Mutating a minibinder against a Microcoleus cupin protein

The surface this binder covers is a largely nonpolar, proline-rich patch of strands and loops, with a short helical stretch at one side. It belongs to a cupin domain-containing protein from an unclassified Microcoleus. All the structures and binding effects described here are computed, not measured.

Target sequence: MTIVRGNNADKFEVPGVIVTKIAAPSTGASEVLMFHAELEPGALNPTHVHDHEEIVYCMAGTMKGTIGDREVELQAGDTMIVPPHVYHNLVNHGEEQLEVICAMPAGTQNWDDQNQRMSPPPWTL

Starting binder, 90 residues: MSVEEFIEELLKEGPDSGKEFYRKVDRAFRELVGPDDPNAEEEKQLLWGLAILAYEVADAPPEEKEKALEKFVKAFKKAFEKLEELRRRR

Modelled complex:
Amino acid sequence: MTIVRGNNADKFEVPGVIVTKIAAPSTGASEVLMFHAELEPGALNPTHVHDHEEIVYCMAGTMKGTIGDREVELQAGDTMIVPPHVYHNLVNHGEEQLEVICAMPAGTQNWDDQNQRMSPPPWTL
Amino acid sequence: MSVEEFIEELLKEGPDSGKEFYRKVDRAFRELVGPDDPNAEEEKQLLWGLAILAYEVADAPPEEKEKALEKFVKAFKKAFEKLEELRRRR
């Protein structure tokens, strides 16, 4: 049970990005987490991998990225489905703000591009 | 000033919140190494990793603070070395 009010949502700042926690274990979600990210032009999410599927929905703007060894481009309304254990990244190569909504299983773990275990991002906790 | 001395200065006040500590780290990192626009995306990637660790340090419970801090210090030194390498290429 729980209603999470958007006015009270935790926000986090990383380089060029504002992340809003939509739903996570700390807000009462036990199986699925969700967050919103606003990326300035030129901002990025570095190459990484996780042990579960991630859904990335492009709400506004445009993005470029890679999934495995393929390059992809998304515009508003497009969705990227990242399989487990597949390296991926995204970059806002546009001139306008990029907005995405991401979802994945709660407890998903991450590794960087050197296959080193990463600390969980605070918006997933 | 050495990177170690810089880290000591950064940590004197202790973390306030994750957001505040991240901003201190960002400011300190840029002051230590100066501005750089030829490698801006690579610098963002390095700071991205430091940002996650900064939140971990600030939010760690007391019994985990030392371990989180050791991880952060190690990562900061590594990021600083990589940044110096990148700047030698410009």

The binder's third helix supplies most of the starting interface, with help from the second and fourth. Each variant is made from the running best, initially this design, and compared with it.

Tyrosine in place of Trp48 is likely neutral for binding. On the third helix, the tryptophan lies against target Val14, Pro15, Pro46 and Trp123 and hydrogen bonds to the backbone of target Leu44. Tyrosine loses that bond but keeps the packing, which suggests the bond is dispensable. Trp48 stays for now.

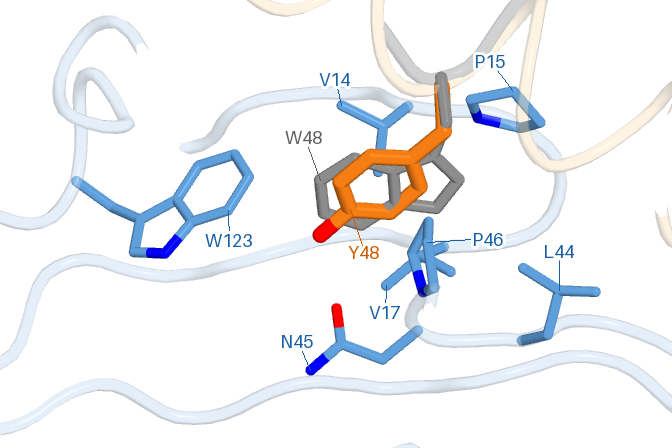
Tyrosine in place of Trp48 near target Val14, Pro15, Pro46 and Trp123, with the old side chain gray, the new one orange and the target's residues blue. Throughout, dashed lines are the polar contacts of just the one model drawn; only those that persist from model to model count as bonds in the text.

Introducing phenylalanine in place of Tyr22, leucine in place of Gln45 and tryptophan in place of Glu56 sharply lowers predicted affinity. Tyr22, on the second helix, covers target Glu13, Val14 and Pro15. On the third, Gln45 meets target Pro46 and Glu56 hydrogen bonds to target Ser119. The variant cannot be placed reliably on the target, so there are no new contacts to interpret.

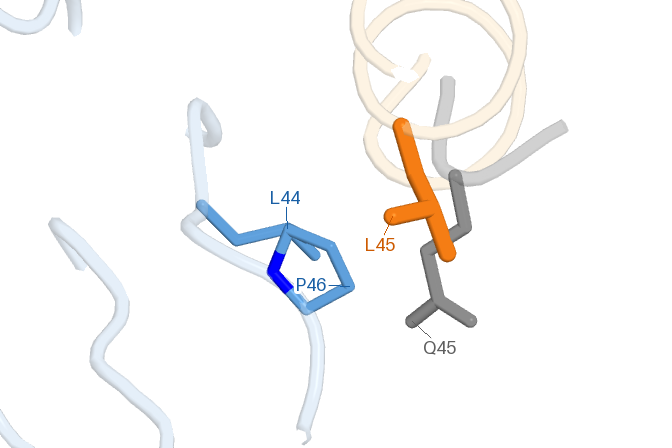
Leucine in place of Gln45, beside target Leu44 and Pro46.

Assuming the binder acquires valine in place of Tyr22, glycine in place of Leu47 and arginine in place of Tyr55, the complex is expected to be far less stable. Leu47, like Tyr22, rests on target Pro15, while Tyr55 touches target Phe12 and Pro122 and bonds to the backbone of target Glu13. No dependable bound arrangement emerges, plausibly because so much nonpolar surface goes at once.

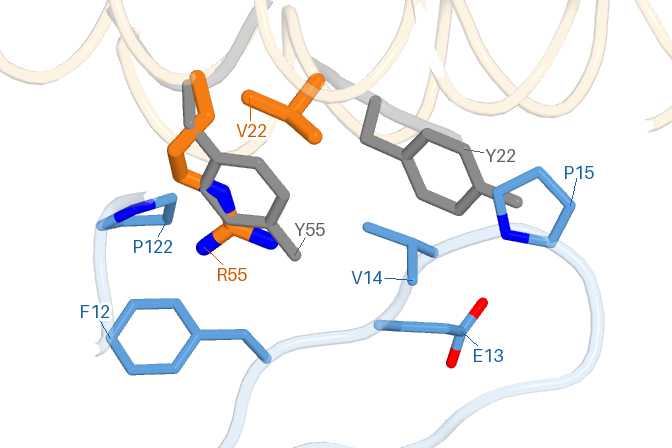
Arginine in place of Tyr55 and valine in place of Tyr22, overlaid on the earlier pose near target Phe12 to Pro15 and Pro122.

With histidine in place of Arg23, valine in place of Gln45 and arginine in place of Tyr55, the binder is predicted to hold the target much less firmly. Arg23, on the second helix, normally forms a salt bridge with target Glu13. The variant's placement is again uncertain. Arg55 is shared with the previous variant and is a suspect, but neither isolates it.

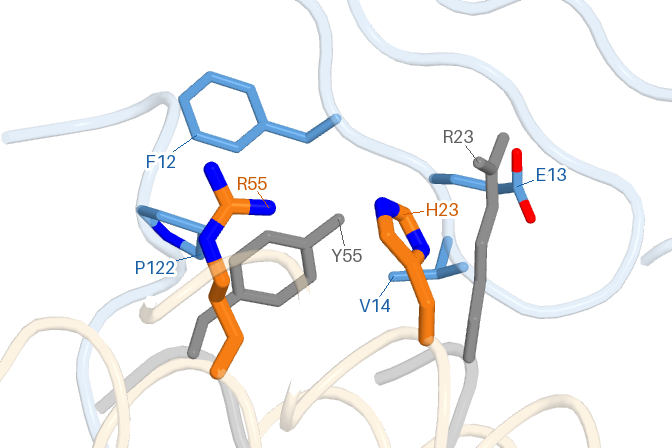
Arginine in place of Tyr55 and histidine in place of Arg23, overlaid on the earlier pose near target Phe12, Glu13 and Pro122.

Phenylalanine in place of Gly49 is likely beneficial for binding. The glycine, in the third helix, makes no lasting contact, whereas the ring reaches target Pro46, Asp112 and Met118. Binder Trp48 loses its backbone hydrogen bond to the target, but the added packing seems to outweigh that, and replacing a glycine may also steady the helix. This becomes the running best.

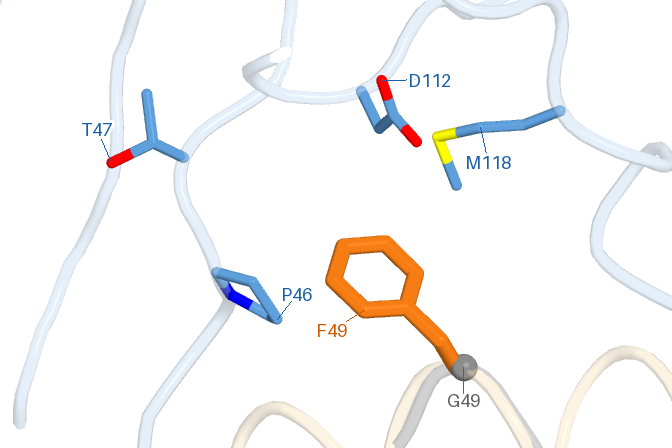
Phenylalanine in place of Gly49, with target Pro46, Asp112 and Met118.

Introducing tyrosine in place of Lys44 lowers predicted affinity. This third-helix lysine lies against target Leu44 and hydrogen bonds to the backbone of target Gly42. Tyrosine gives up the bond and touches target Pro15, Ala43 and Leu44. The wider contact apparently does not pay for the lost bond or the added bulk.

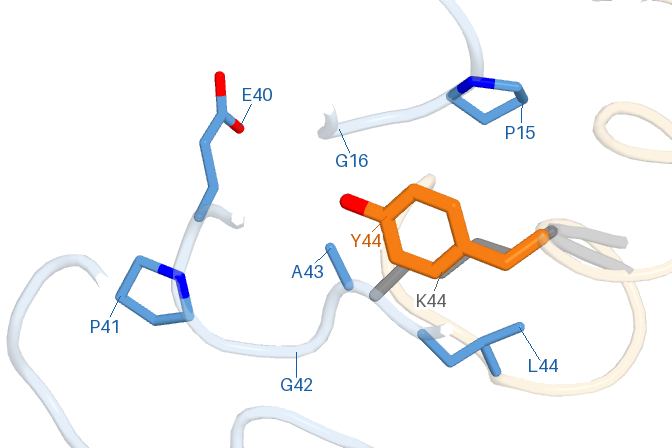
Tyrosine in place of Lys44, near target Pro15, Gly42, Ala43 and Leu44.

If the binder acquires tyrosine in place of Glu41, methionine in place of Trp48 and valine in place of Ile52, the modelled complex is less stable. Position 41 still meets target Leu44, though binder Gln45 no longer does. Met48 loses target Met118 and Trp123, and Val52 keeps target Ser119 but loses Pro121 and Trp123. Thinner packing around that tryptophan is a reasonable explanation, although the mutations cannot be separated.

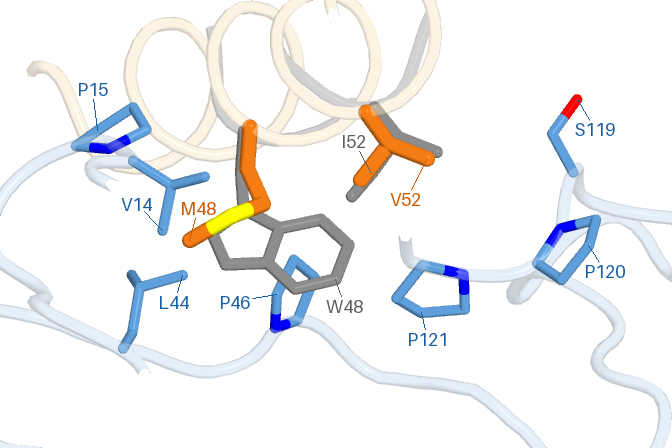
Methionine in place of Trp48 and valine in place of Ile52, near target Val14, Pro46, Ser119 and Pro121.

With valine in place of Gly14, threonine in place of Lys44 and phenylalanine in place of Trp48, the binder is expected to hold the target more firmly. Binder position 14 sits in a loop and has no steady target contact either way. Thr44 keeps target Leu44 without the bond to target Gly42, so that bond is evidently not essential. Phe48 lets go of target Met118 but retains Val14, Pro15, Pro46 and Trp123. The contacts do not explain the gain, and all three mutations carry forward together.

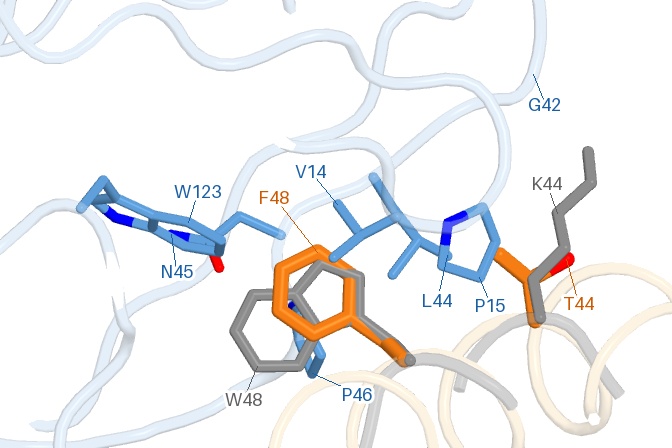
Phenylalanine in place of Trp48 and threonine in place of Lys44, near target Pro15, Gly42, Leu44 and Trp123.

Valine in place of Lys19 is likely neutral relative to the running best. The second-helix lysine leans on target Glu13, while valine only grazes target Lys11 and Glu13. The original contact probably contributes little, and lysine stays.

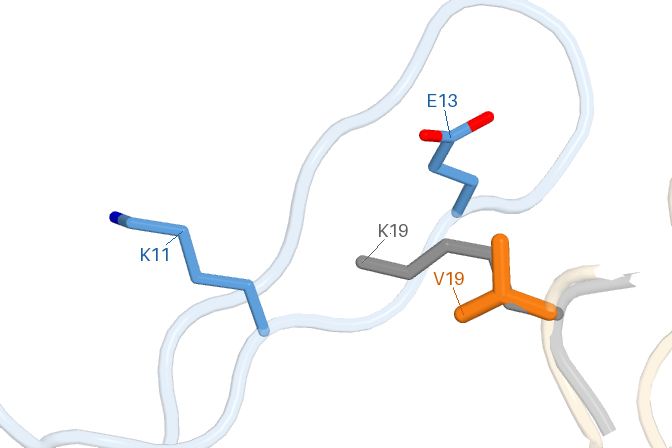
Valine in place of Lys19, beside target Lys11 and Glu13.

Introducing glutamine in place of Phe48 greatly lowers computed affinity. Glutamine hydrogen bonds to the backbone of target Leu44, and binder Glu41 gains hydrogen bonds to target Thr47. However, position 48 loses target Trp123, binder Phe49 loses target Pro46, and binder Gln45 loses target Leu44. Polar groups must shed water to pair up, so the new bonds are probably poor compensation for a ring in this greasy site.

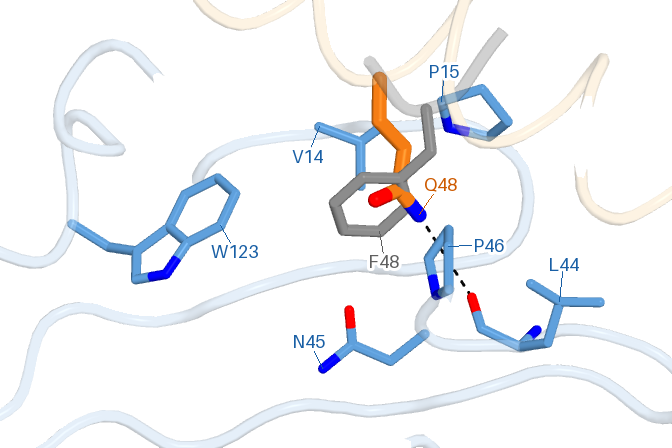
Glutamine in place of Phe48, among target Val14, Pro15, Leu44, Pro46 and Trp123.

Assuming the binder acquires tyrosine in place of Phe48, the complex is predicted to be about as stable as before. Tyrosine keeps target Val14, Pro15 and Pro46, loses Trp123 and adds a hydrogen bond to target Asn45. Since glutamine also loses Trp123, the aromatic ring seems to matter more than that one contact. Phe48 is retained.

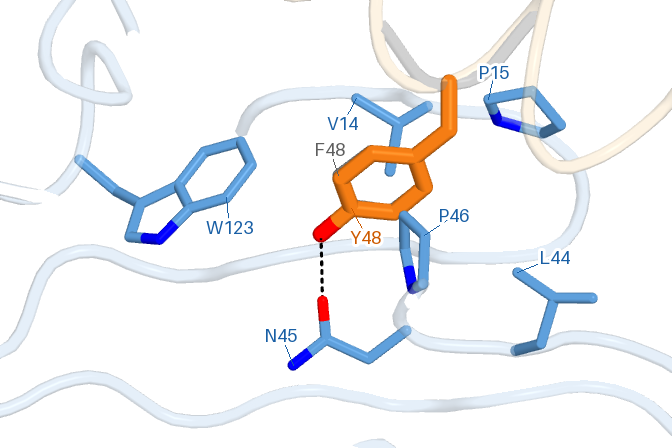
Tyrosine in place of Phe48, among target Val14, Pro15, Asn45, Pro46 and Trp123.

With arginine in place of Lys19, the modelled binder holds the target about as firmly. Arginine keeps the contact with target Glu13 and adds a salt bridge to it. That may be worth little because binder Arg23 already pairs with the same glutamate. The running best is unchanged.

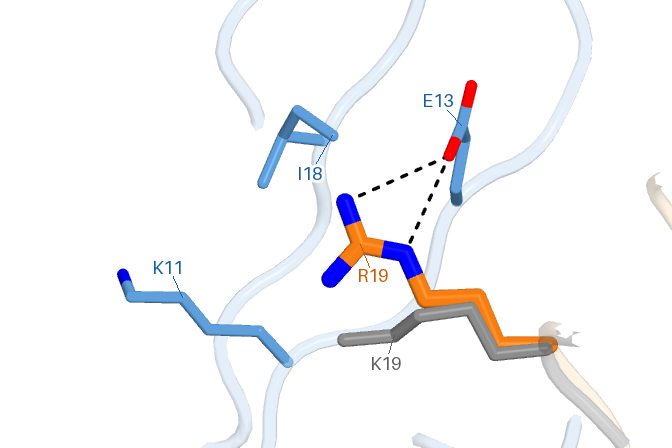
Arginine in place of Lys19, near target Lys11, Glu13 and Ile18.

Isoleucine in place of Lys19 is likely neutral for binding. It only brushes target Glu13, where lysine makes fuller contact, and is not adopted. Charged and branched nonpolar side chains fare alike here, suggesting a tolerant rim position.

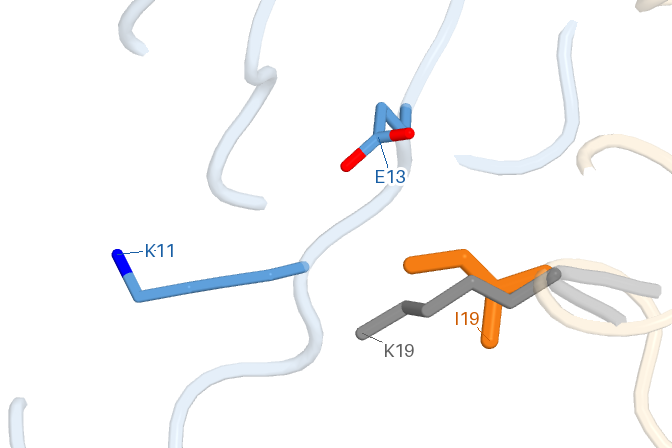
Isoleucine in place of Lys19, beside target Lys11 and Glu13.

Introducing leucine in place of Ala51 lowers predicted affinity by a wide margin. The third-helix alanine sits against target Val14, but leucine meets target Pro15 instead. Binder Tyr22 loses that proline and bonds to the backbone of target Glu13, while binder Lys19 shifts from Glu13 to target Asp10 and Lys11. It looks as though leucine is too large for the space and pushes the interface out of register.

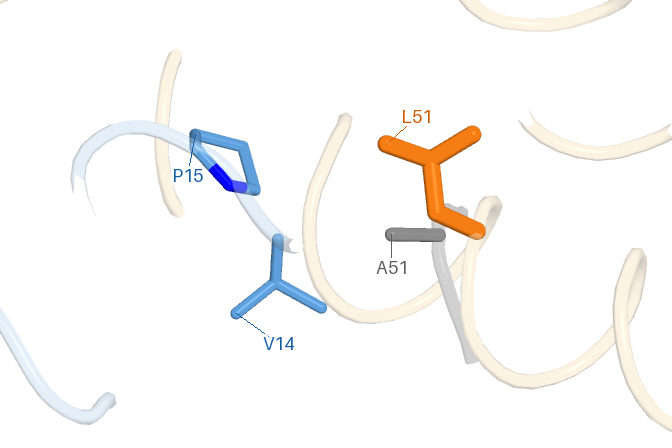
Leucine in place of Ala51, with target Val14 and Pro15.

If the binder acquires leucine in place of Asn39, the complex is expected to be more stable. Neither residue makes steady contact with the target from this loop, so the contacts offer no explanation, though an effect on the binder's own conformation is possible. Leu39 joins the running best.

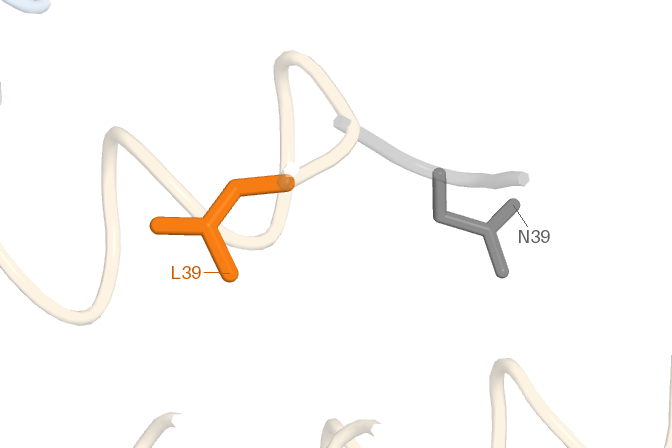
Leucine in place of Asn39, with the old binder overlaid on the new pose and no target residue near enough to draw.

With tyrosine in place of Lys19, tryptophan in place of Tyr22 and phenylalanine in place of Leu47, the binder's predicted hold is far weaker. Tyr19 still touches target Glu13, and Phe47 still touches target Pro15. Trp22 keeps Pro15 but trades packing against target Glu13 and Val14 for a bond to the Glu13 backbone. The larger side chains may crowd this stretch, though no single one can be blamed.

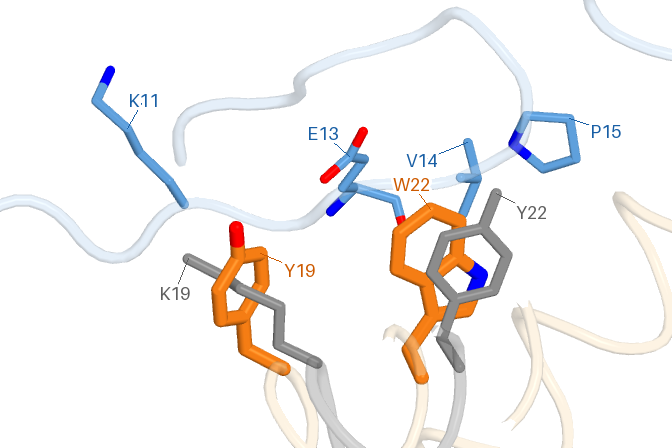
Tryptophan in place of Tyr22 and tyrosine in place of Lys19, near target Lys11, Glu13, Val14 and Pro15.

Lysine in place of Arg30 is likely neutral for binding. The mutation preserves the charge at a second-helix position where neither side chain steadily touches the target. Arg30 stays.

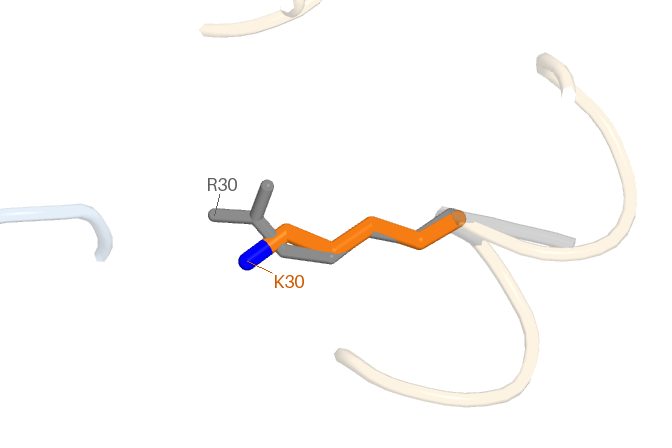
Lysine in place of Arg30, with no target residue near enough to draw.

Introducing methionine in place of Tyr22 lowers computed affinity. Methionine still reaches target Glu13 and Val14 but misses Pro15. Aromatic rings often pack well against proline, and a flexible chain is probably a poor substitute.

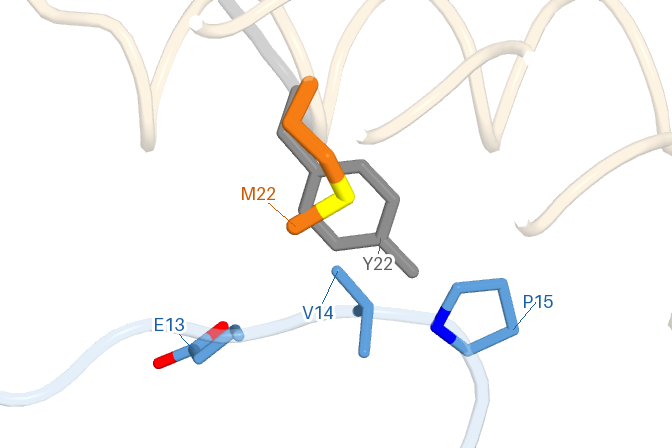
Methionine in place of Tyr22, with target Glu13, Val14 and Pro15.

The best design overall carries valine in place of Gly14, leucine in place of Asn39, threonine in place of Lys44, and phenylalanine in place of both Trp48 and Gly49. It is predicted to bind far better than the start, with a confidently modelled interface.

Final sequence: MSVEEFIEELLKEVPDSGKEFYRKVDRAFRELVGPDDPLAEEETQLLFFLAILAYEVADAPPEEKEKALEKFVKAFKKAFEKLEELRRRR

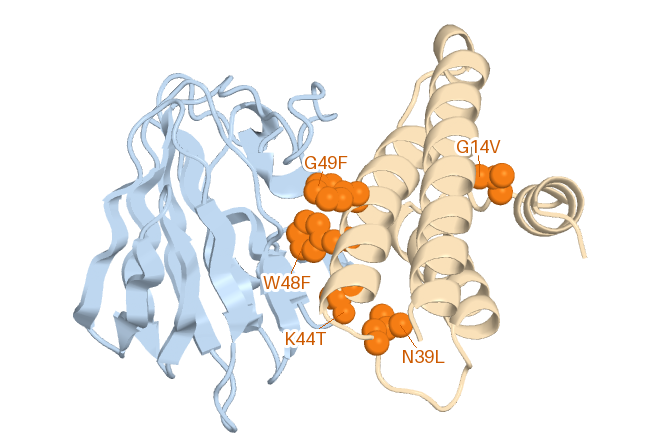
The whole final complex, with the target pale blue, the binder pale orange and side chains that differ from the start as orange spheres.

For this target, the predictions favor a closely fitted nonpolar core over its Val14, Pro15, Pro46 and Trp123. On the binder, that means an aromatic at 48, where phenylalanine and tyrosine do about equally well, phenylalanine at 49 reaching target Met118, a small residue such as alanine at 51, and tyrosine at 22. Binder Leu47, Ile52 and Tyr55 look worth keeping, as do the Arg23 salt bridge and the Glu56 hydrogen bond, though these are changed only in combinations. Position 19 is forgiving. Binder Val14 and Thr44 are supported only alongside Phe48, while Leu39 helps without any steady contact.

The predictions disfavor glutamine at 48, extra bulk at 51, tyrosine at 44 and methionine at 22. More generally, they argue against giving up well-fitted packing for extra hydrogen bonds or salt bridges.